# Shaping a minibinder interface on an antitoxin domain

The target is an antitoxin Xre/MbcA/ParS-like toxin-binding domain-containing protein from Steroidobacteraceae.

Target sequence: MAADRADLKQLSPALLTKAVFRAVDQLNMTENLSSLLHMSAHEAAQLRAGERVLDPQREEWQGALQVVGLFRTIVEVLGSVERAKAWLGTPNETLGGRPADLLGTPDAGRVHRYLNSVRKHELRMPPPVRREH

Starting minibinder, 82 residues: PSLTEELFELFGIPENPEEAREMAKELLNIFIEAAKKKNGGKISKKEVKKILKEAEKIIDILPKNPEKGKKEAEKFYKKLKN

The predicted pose of the binder on its target:
């Protein structure tokens, strides 16, 4: 029997949706949901309300997989959700802005590439500088 | 953070039978991969059945006592890696 390595592509739409909501909420990226899923704000609101389901044939599916993959990667690299939240909210000179802000833009790939590079080299990122709100 | 901690951070506690089945599959996959790494990429059918039984037991515990379920998952995961 073919063993599927813990590949999120096999998840039901309902479970993937729950994981996406939990990921964006834990990372303080709730307002970025529509951008991350490649959908309109109205469509994202419908998803939150349970009036819409993720469609595996649309770009939103790949966006959802990327959000959950991001959560897994950043928590692995930084060691905790709290460190991940802090890093996402702290301006990063190499990336040219707050990673959270970049993830909601066409430049999101730069953040993903940066984190994957750090993971490949098995380096821990420096602790983020604290920010007052 | 361990893979089992990550699973529960990602999906929370199962809230209905469909979620429970899906999470059991994910937990099973985590356990199988850990066992395979210890055994050079191989795992017997008998061992898969044993791991499945444990994953189902843990998923049954989670709604009743989340802390116990998470502890059981971590304990078994570490056992498979050692």
């Amino acid at each position: 029997m073919a063993a599927d390595r813990a590949d999120l592509k096999q998840l039901s739409p309902a479970l993937l949706t729950k994981a996406v909501f939990r990921a964006v909420d834990q990372l303080n990226m709730t307002e970025n949901l529509s951008s991350l899923l490649h959908m309109s704000a109205h469509e994202a609101a419908q998803l939150r309300a349970g009036e819409r389901v993720l469609d595996p044939q649309r770009e939103e599916w790949q966006g959802a997989l990327q959000v959950v993959g991001l959560f897994r990667t950043i928590v692995e690299v930084l060691g905790s959700v709290e460190r991940a939240k802090a890093w996402l909210g702290t301006p990063n000179e190499t990336l040219g802005g707050r990673p959270a802000d970049l993830l909601g833009t066409p430049d999101a790939g730069r953040v993903h590439r940066y984190l994957n590079s750090v993971r490949k080299h098995e380096l821990r990122m420096p602790p983020p500088v604290r920010r007052e709100h | 953070p361990s893979l089992t901690e990550e699973l529960f951070e990602l999906f929370g506690i199962p809230e209905n039978p469909e979620e429970a089945r899906e999470m059991a599959k994910e937990l099973l996959n985590i356990f199988i991969e850990a066992a395979k790494k210890k055994n050079g990429g191989k795992i017997s059918k008998k061992e898969v059945k044993k791991i499945l039984k444990e994953a189902e037991k843990i998923i049954d515990i989670l709604p009743k006592n989340p802390e116990k379920g998470k502890k059981e998952a971590e304990k078994f995961y570490k056992k498979l890696k050692n």

The site is mostly helical. In the starting design, binder helix 1 lies against target V68, F71 and R72, and its end reaches target L11, L15 and A19. The binder backbone there and in the following loop forms hydrogen bonds with target K18, R22 and Q26. Binder helix 2 runs past target L11, S12, L15 and K18.

All structures and effects on binding here are computed predictions, not measurements. Each candidate is made from the best design so far, called the template, and compared with it. Mutations always refer to the binder.

## The contacts around target L11 and V68

Consider F11W. Relative to the starting template, predicted affinity is lowered. Binder F11, at the end of helix 1, rests against target L11, L15 and A19, while its backbone hydrogen-bonds to target K18. The tryptophan variant cannot be placed reliably, so crowding by the larger ring is only a possible explanation.

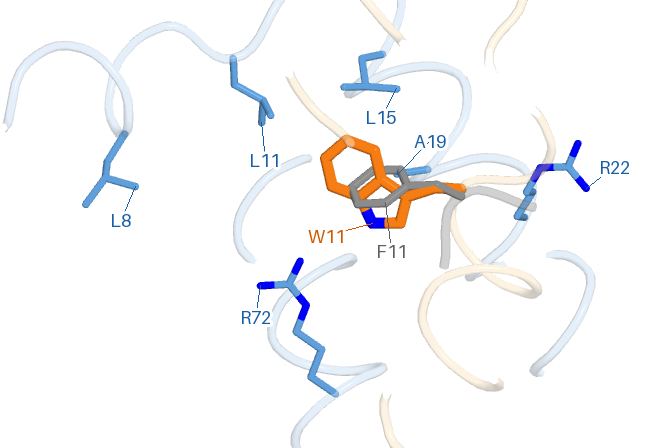
F11W near target L11, L15 and A19, with the old side chain gray, the new one orange and target residues blue. Each close-up shows one of several predicted models, with close polar atoms joined by dashes; a bond that most other predictions lack is treated as absent in the text.

For the E26L variant, the interface is predicted to bind far better. In helix 2, both the glutamate and the leucine touch target L11, but leucine presumably covers this nonpolar side chain without the cost of drawing a charge out of water. Binder E22 also gains a hydrogen bond to target S12. This candidate becomes the template.

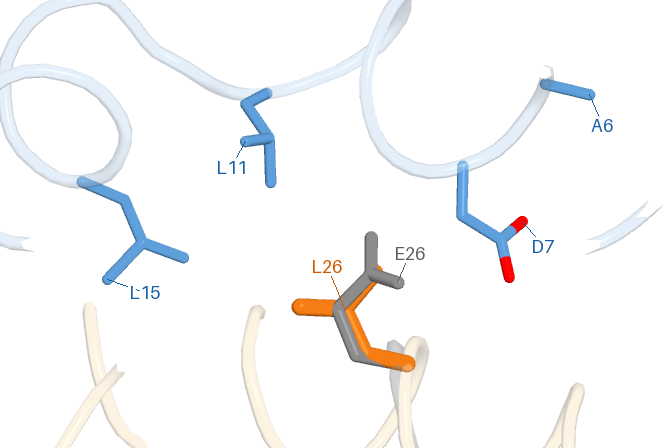
E26L beside target D7, L11 and L15.

Carrying L10Y, the binder is expected to attach far less firmly. Binder L10, in helix 1, sits against target V68 and F71. Tyrosine keeps the V68 contact but exchanges F71 for target L8 and R72, and binder E9 loses its backbone hydrogen bond to target Q26. The bulkier side chain may shift the end of the helix.

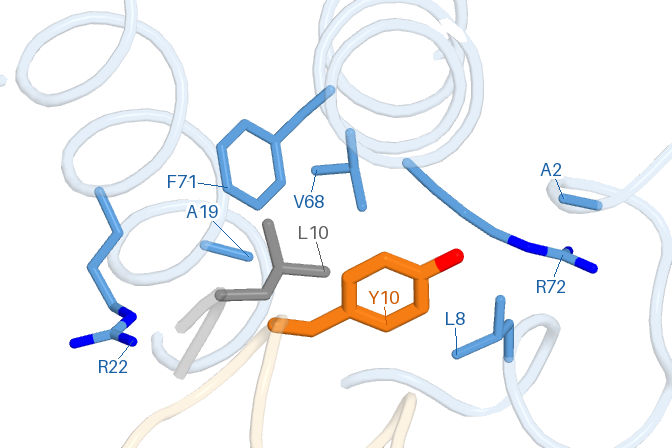
L10Y among target L8, V68, F71 and R72.

Consider L3D+L26K, which lowers the computed affinity. Binder L3, in helix 1, only grazes target D4 and R72, and aspartate finds no lasting contact. Lysine at position 26 leaves target L11 for L15 and hydrogen-bonds to the backbone of target Q10, while binder L10 loses target V68. Poorer nonpolar packing is a plausible cause, but neither mutation can be blamed alone.

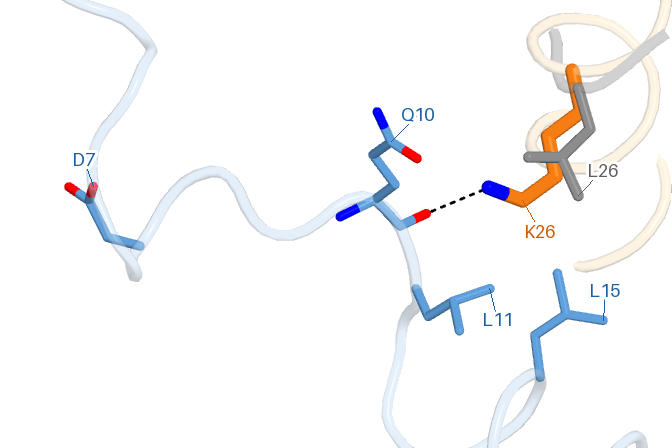
L26K beside target Q10, L11 and L15.

For the F11S+E22F variant, modelled binding is far worse. Serine removes the ring that contacts target L8, L11, L15 and A19. In helix 2, phenylalanine replaces a glutamate that hydrogen-bonds to both the backbone and side chain of target S12. No dependable bound arrangement emerges, and either loss could be responsible.

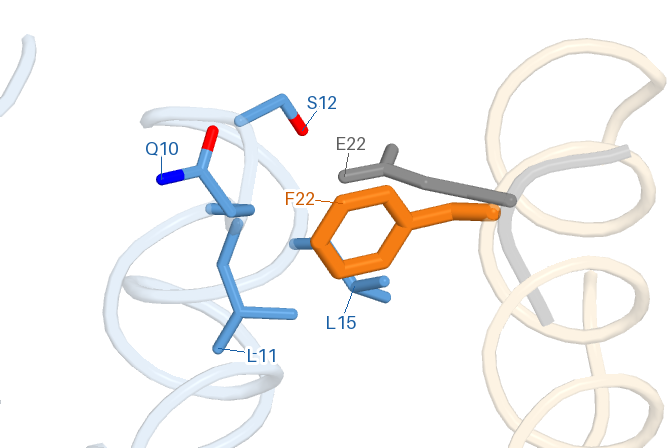
E22F overlaid on the template's pose, near target L11, S12 and L15.

Carrying F11Q, the binder is predicted to hold the target far less firmly. Glutamine touches target L15 and hydrogen-bonds to its backbone, but gives up target L8, L11 and A19. Binder L10 also loses its backbone bond to target R22. A new hydrogen bond apparently cannot repay the loss of broad hydrophobic coverage.

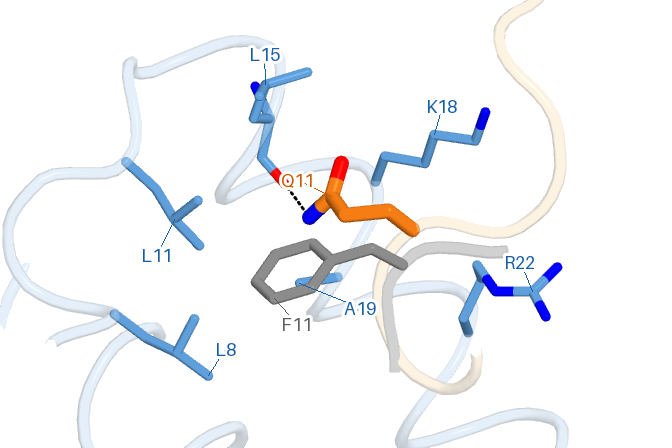
F11Q among target L8, L11, L15 and A19.

Consider L10R. Predicted affinity falls sharply. Arginine retains leucine's contact with target V68 and the backbone bond to target R22, but neither it nor binder E9 now lies against target F71. It also brings a positive charge close to target R72, so repulsion probably compounds the poorer fit.

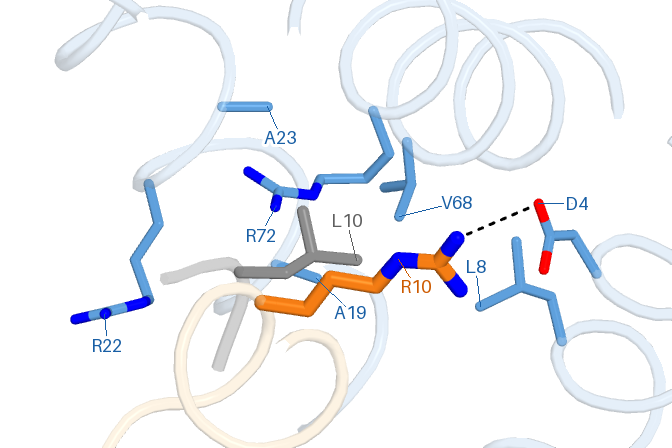
L10R near target R22, V68 and R72.

For the L10F variant, the interface is computed to bind far worse. Phenylalanine keeps target V68, F71 and the backbone bond to R22, and adds target L8 and R72, so the contacts alone do not explain the result. Taken with tyrosine and arginine, it suggests that this space accepts larger side chains poorly, whatever their polarity.

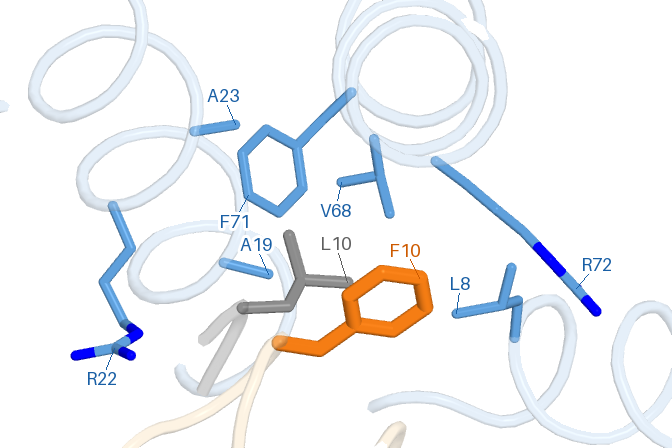
L10F among target L8, V68, F71 and R72.

## Helix 2 and the loop before it

Carrying L26F, the binder is expected to attach less firmly. The ring preserves leucine's contact with target L11 and extends to target D7 and L8. Touching more of the target need not mean fitting it better, and a flat, rigid ring may suit this surface less well than a branched chain.

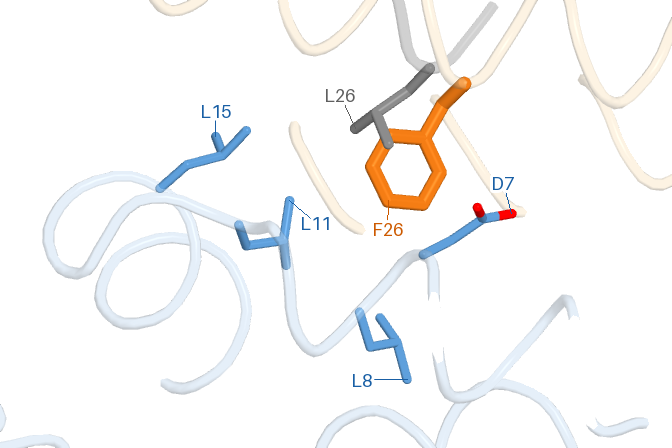
L26F beside target D7, L8 and L11.

Consider E22Q, which leaves predicted affinity about the same. Glutamine preserves the hydrogen bonds to target S12 and the packing against S12 and L15. It adds target L11, while binder E6 loses its salt bridge to target R72. Hydrogen bonding thus seems to matter more than charge at position 22. The template keeps E22.

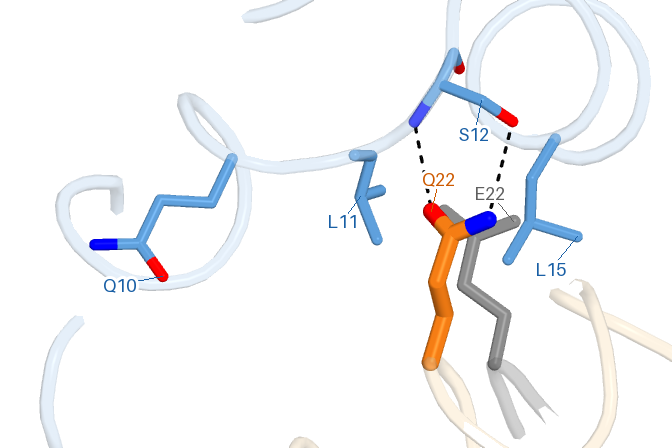
E22Q beside target L11, S12 and L15.

For the G12Q+N29K variant, modelled binding is far worse. Binder G12 in the loop only brushes target R22, as binder N29 in helix 2 does target D7. These light contacts do not explain the loss, and the variant's placement is uncertain. Glycine may permit a turn that glutamine resists, but the pair does not isolate that effect.

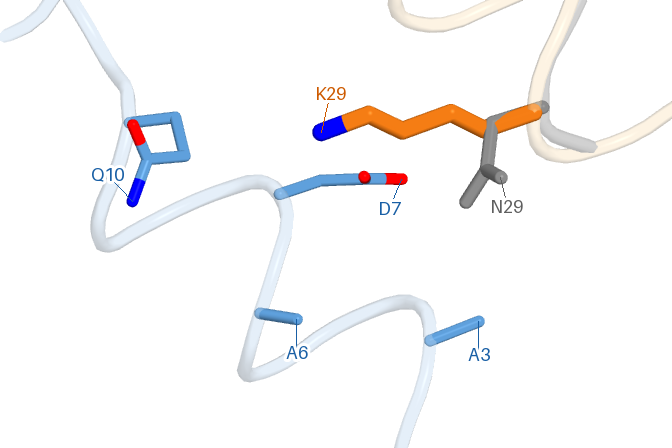
N29K overlaid on the template's pose, near target A6, D7 and Q10.

Carrying L26M, the binder is predicted to attach less firmly. Methionine meets target L11 just as leucine does, so the contacts offer no explanation. Its more flexible chain may cost more to hold in place. As with phenylalanine, being nonpolar does not appear sufficient to match leucine.

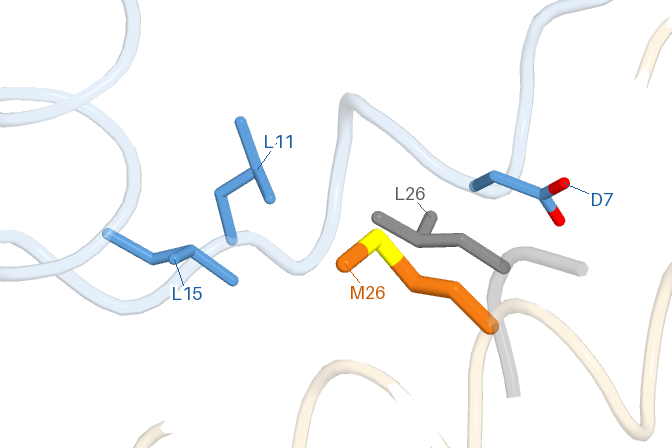
L26M beside target D7, L11 and L15.

Consider E22L. Computed affinity is greatly lowered, and the binder has no reliable position on the target. Leucine's side chain cannot make the hydrogen bonds that glutamate forms with target S12. Since glutamine keeps those bonds and is tolerated, their loss is a likelier cause than the loss of charge.

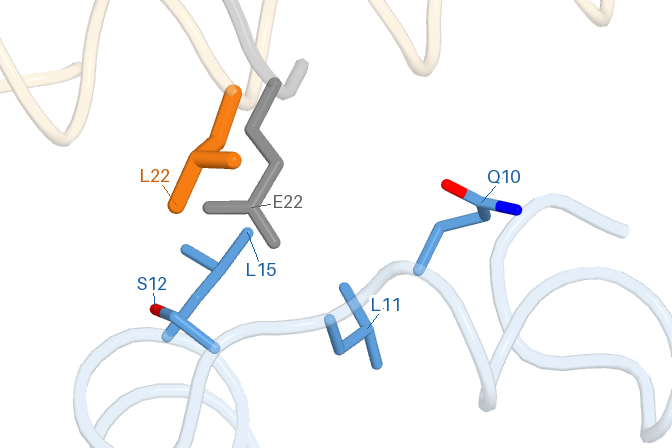
E22L near target L11, S12 and L15.

## Helix 1 and the residues that follow it

For the E6I variant, the interface is predicted to bind better. Binder E6, in helix 1, leans on target R72 and forms a salt bridge with it. Isoleucine gives up the bridge but nestles against target F71, R72, V75 and E76. Covering this patch, including the carbon stems of charged residues, probably outweighs the ion pair. E6I joins E26L in the template.

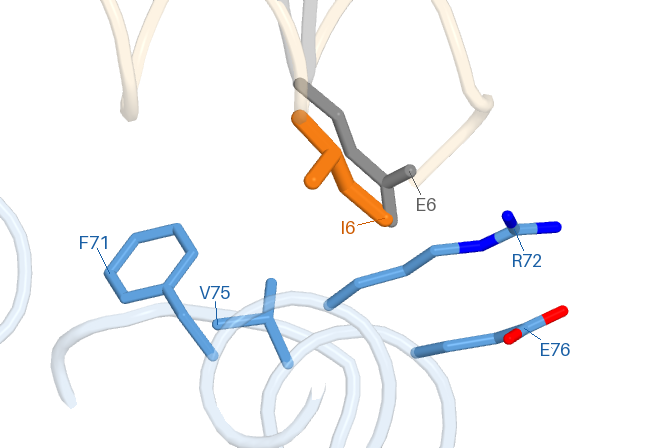
E6I among target F71, R72, V75 and E76.

Carrying E15F+E22V, the binder is expected to attach far less firmly. The pair removes both the salt bridge from binder loop residue E15 to target K18 and the side chain that hydrogen-bonds to target S12. No trustworthy complex results. The outcome resembles that of E22L, so it says little about E15 alone.

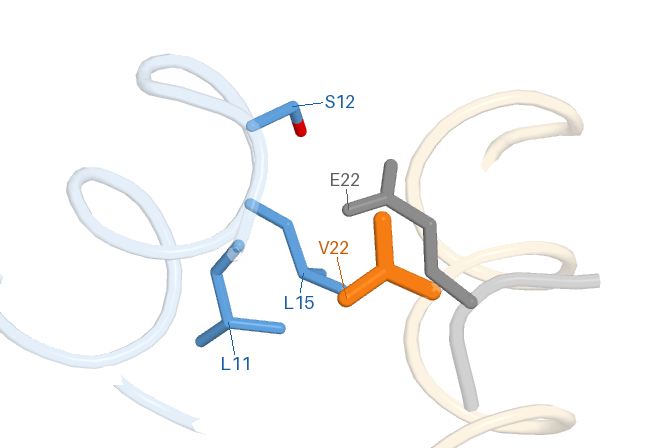
E22V overlaid on the template's pose, near target L11, S12 and L15.

Consider L3K+E9L, which raises predicted affinity. Where binder L3 only skims target R72, lysine forms a salt bridge with target E76. Leucine at position 9 keeps glutamate's contact with target F71 and its backbone bonds to target R22 and Q26. Binder L10 gains target R72, while binder N29 lets go of target D7. The new charge pair, a nonpolar neighbour for F71, or both may help. Both mutations enter the template.

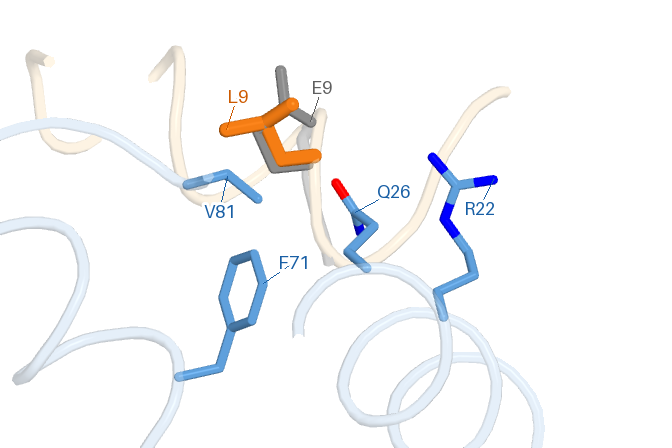
E9L among target R22, Q26, F71 and V81.

For the F11I+G12S variant, computed binding is far worse, and the complex cannot be modelled with confidence. Isoleucine replaces the ring lying on target L11, L15 and A19, and serine replaces the loop glycine near target R22. Reduced packing and a strained turn are both possible, and this candidate cannot separate them.

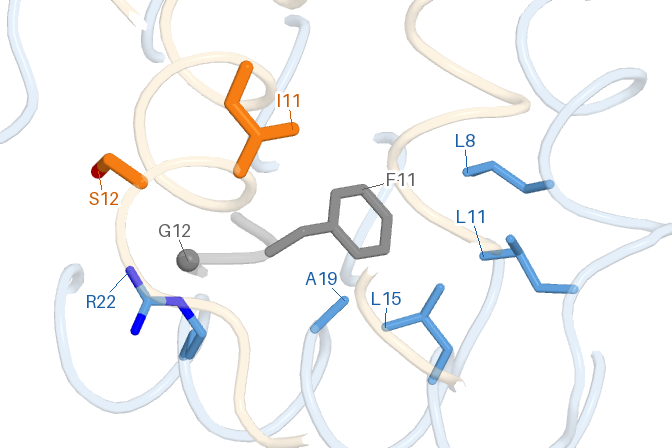
F11I+G12S overlaid on the template's pose, near target L11, L15, A19 and R22.

Carrying I6Y, the binder is predicted to attach less firmly. Tyrosine still touches target R72, V75 and E76 and adds hydrogen bonds to the backbone of R72 and E76, but it loses target F71. Although binder L9 gains target V81, binder K3 loses its bridge to target E76 and binder E22 its packing against target S12. The larger ring seems to disturb more than it adds.

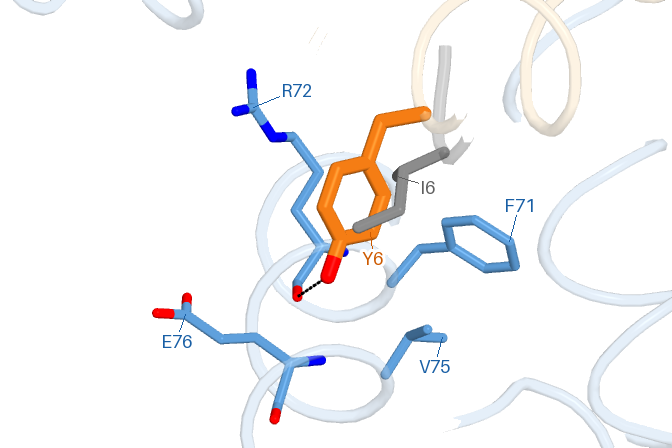
I6Y among target F71, R72, V75 and E76.

## The interface as a whole

The best design carries L3K+E6I+E9L+E26L. It is predicted to bind far better than the start, with a confidently modelled interface.

Final sequence: PSKTEILFLLFGIPENPEEAREMAKLLLNIFIEAAKKKNGGKISKKEVKKILKEAEKIIDILPKNPEKGKKEAEKFYKKLKN

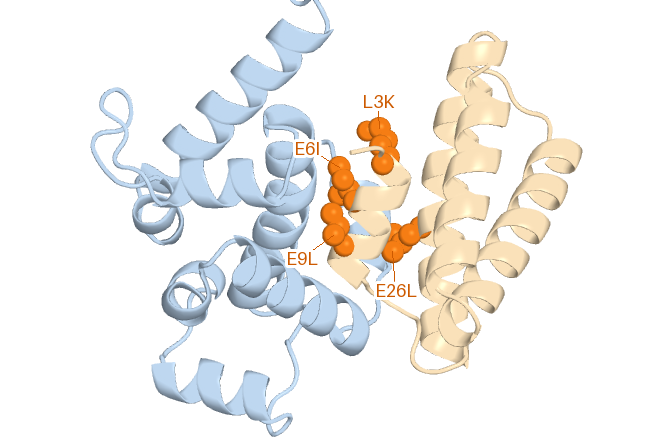
The final complex, with the target pale blue, the binder pale orange and the side chains of L3K+E6I+E9L+E26L as orange spheres.

The predictions favor a binder with closely fitted nonpolar side chains: isoleucine at position 6 against target F71 and V75, leucine at 10 against target V68 and F71, phenylalanine at 11 across target L11, L15 and A19, and leucine at 26 on target L11.

Around these, they favor glutamate or glutamine at binder position 22 to hydrogen-bond with target S12. Binder K3, facing target E76, and binder L9, beside target F71, are supported only as a pair. The best design also retains backbone hydrogen bonds to target K18, R22 and Q26, and salt bridges from binder E15 and E19 to target K18, though their separate contributions are untested.

The predictions argue against aromatic rings at binder positions 6, 10 and 26, arginine at 10, tryptophan or a polar residue at 11, and a nonpolar residue at 22. Keeping binder G12 is prudent, although it is only ever changed alongside another residue. Overall, they reward a side chain's fit more than the extent of its contacts.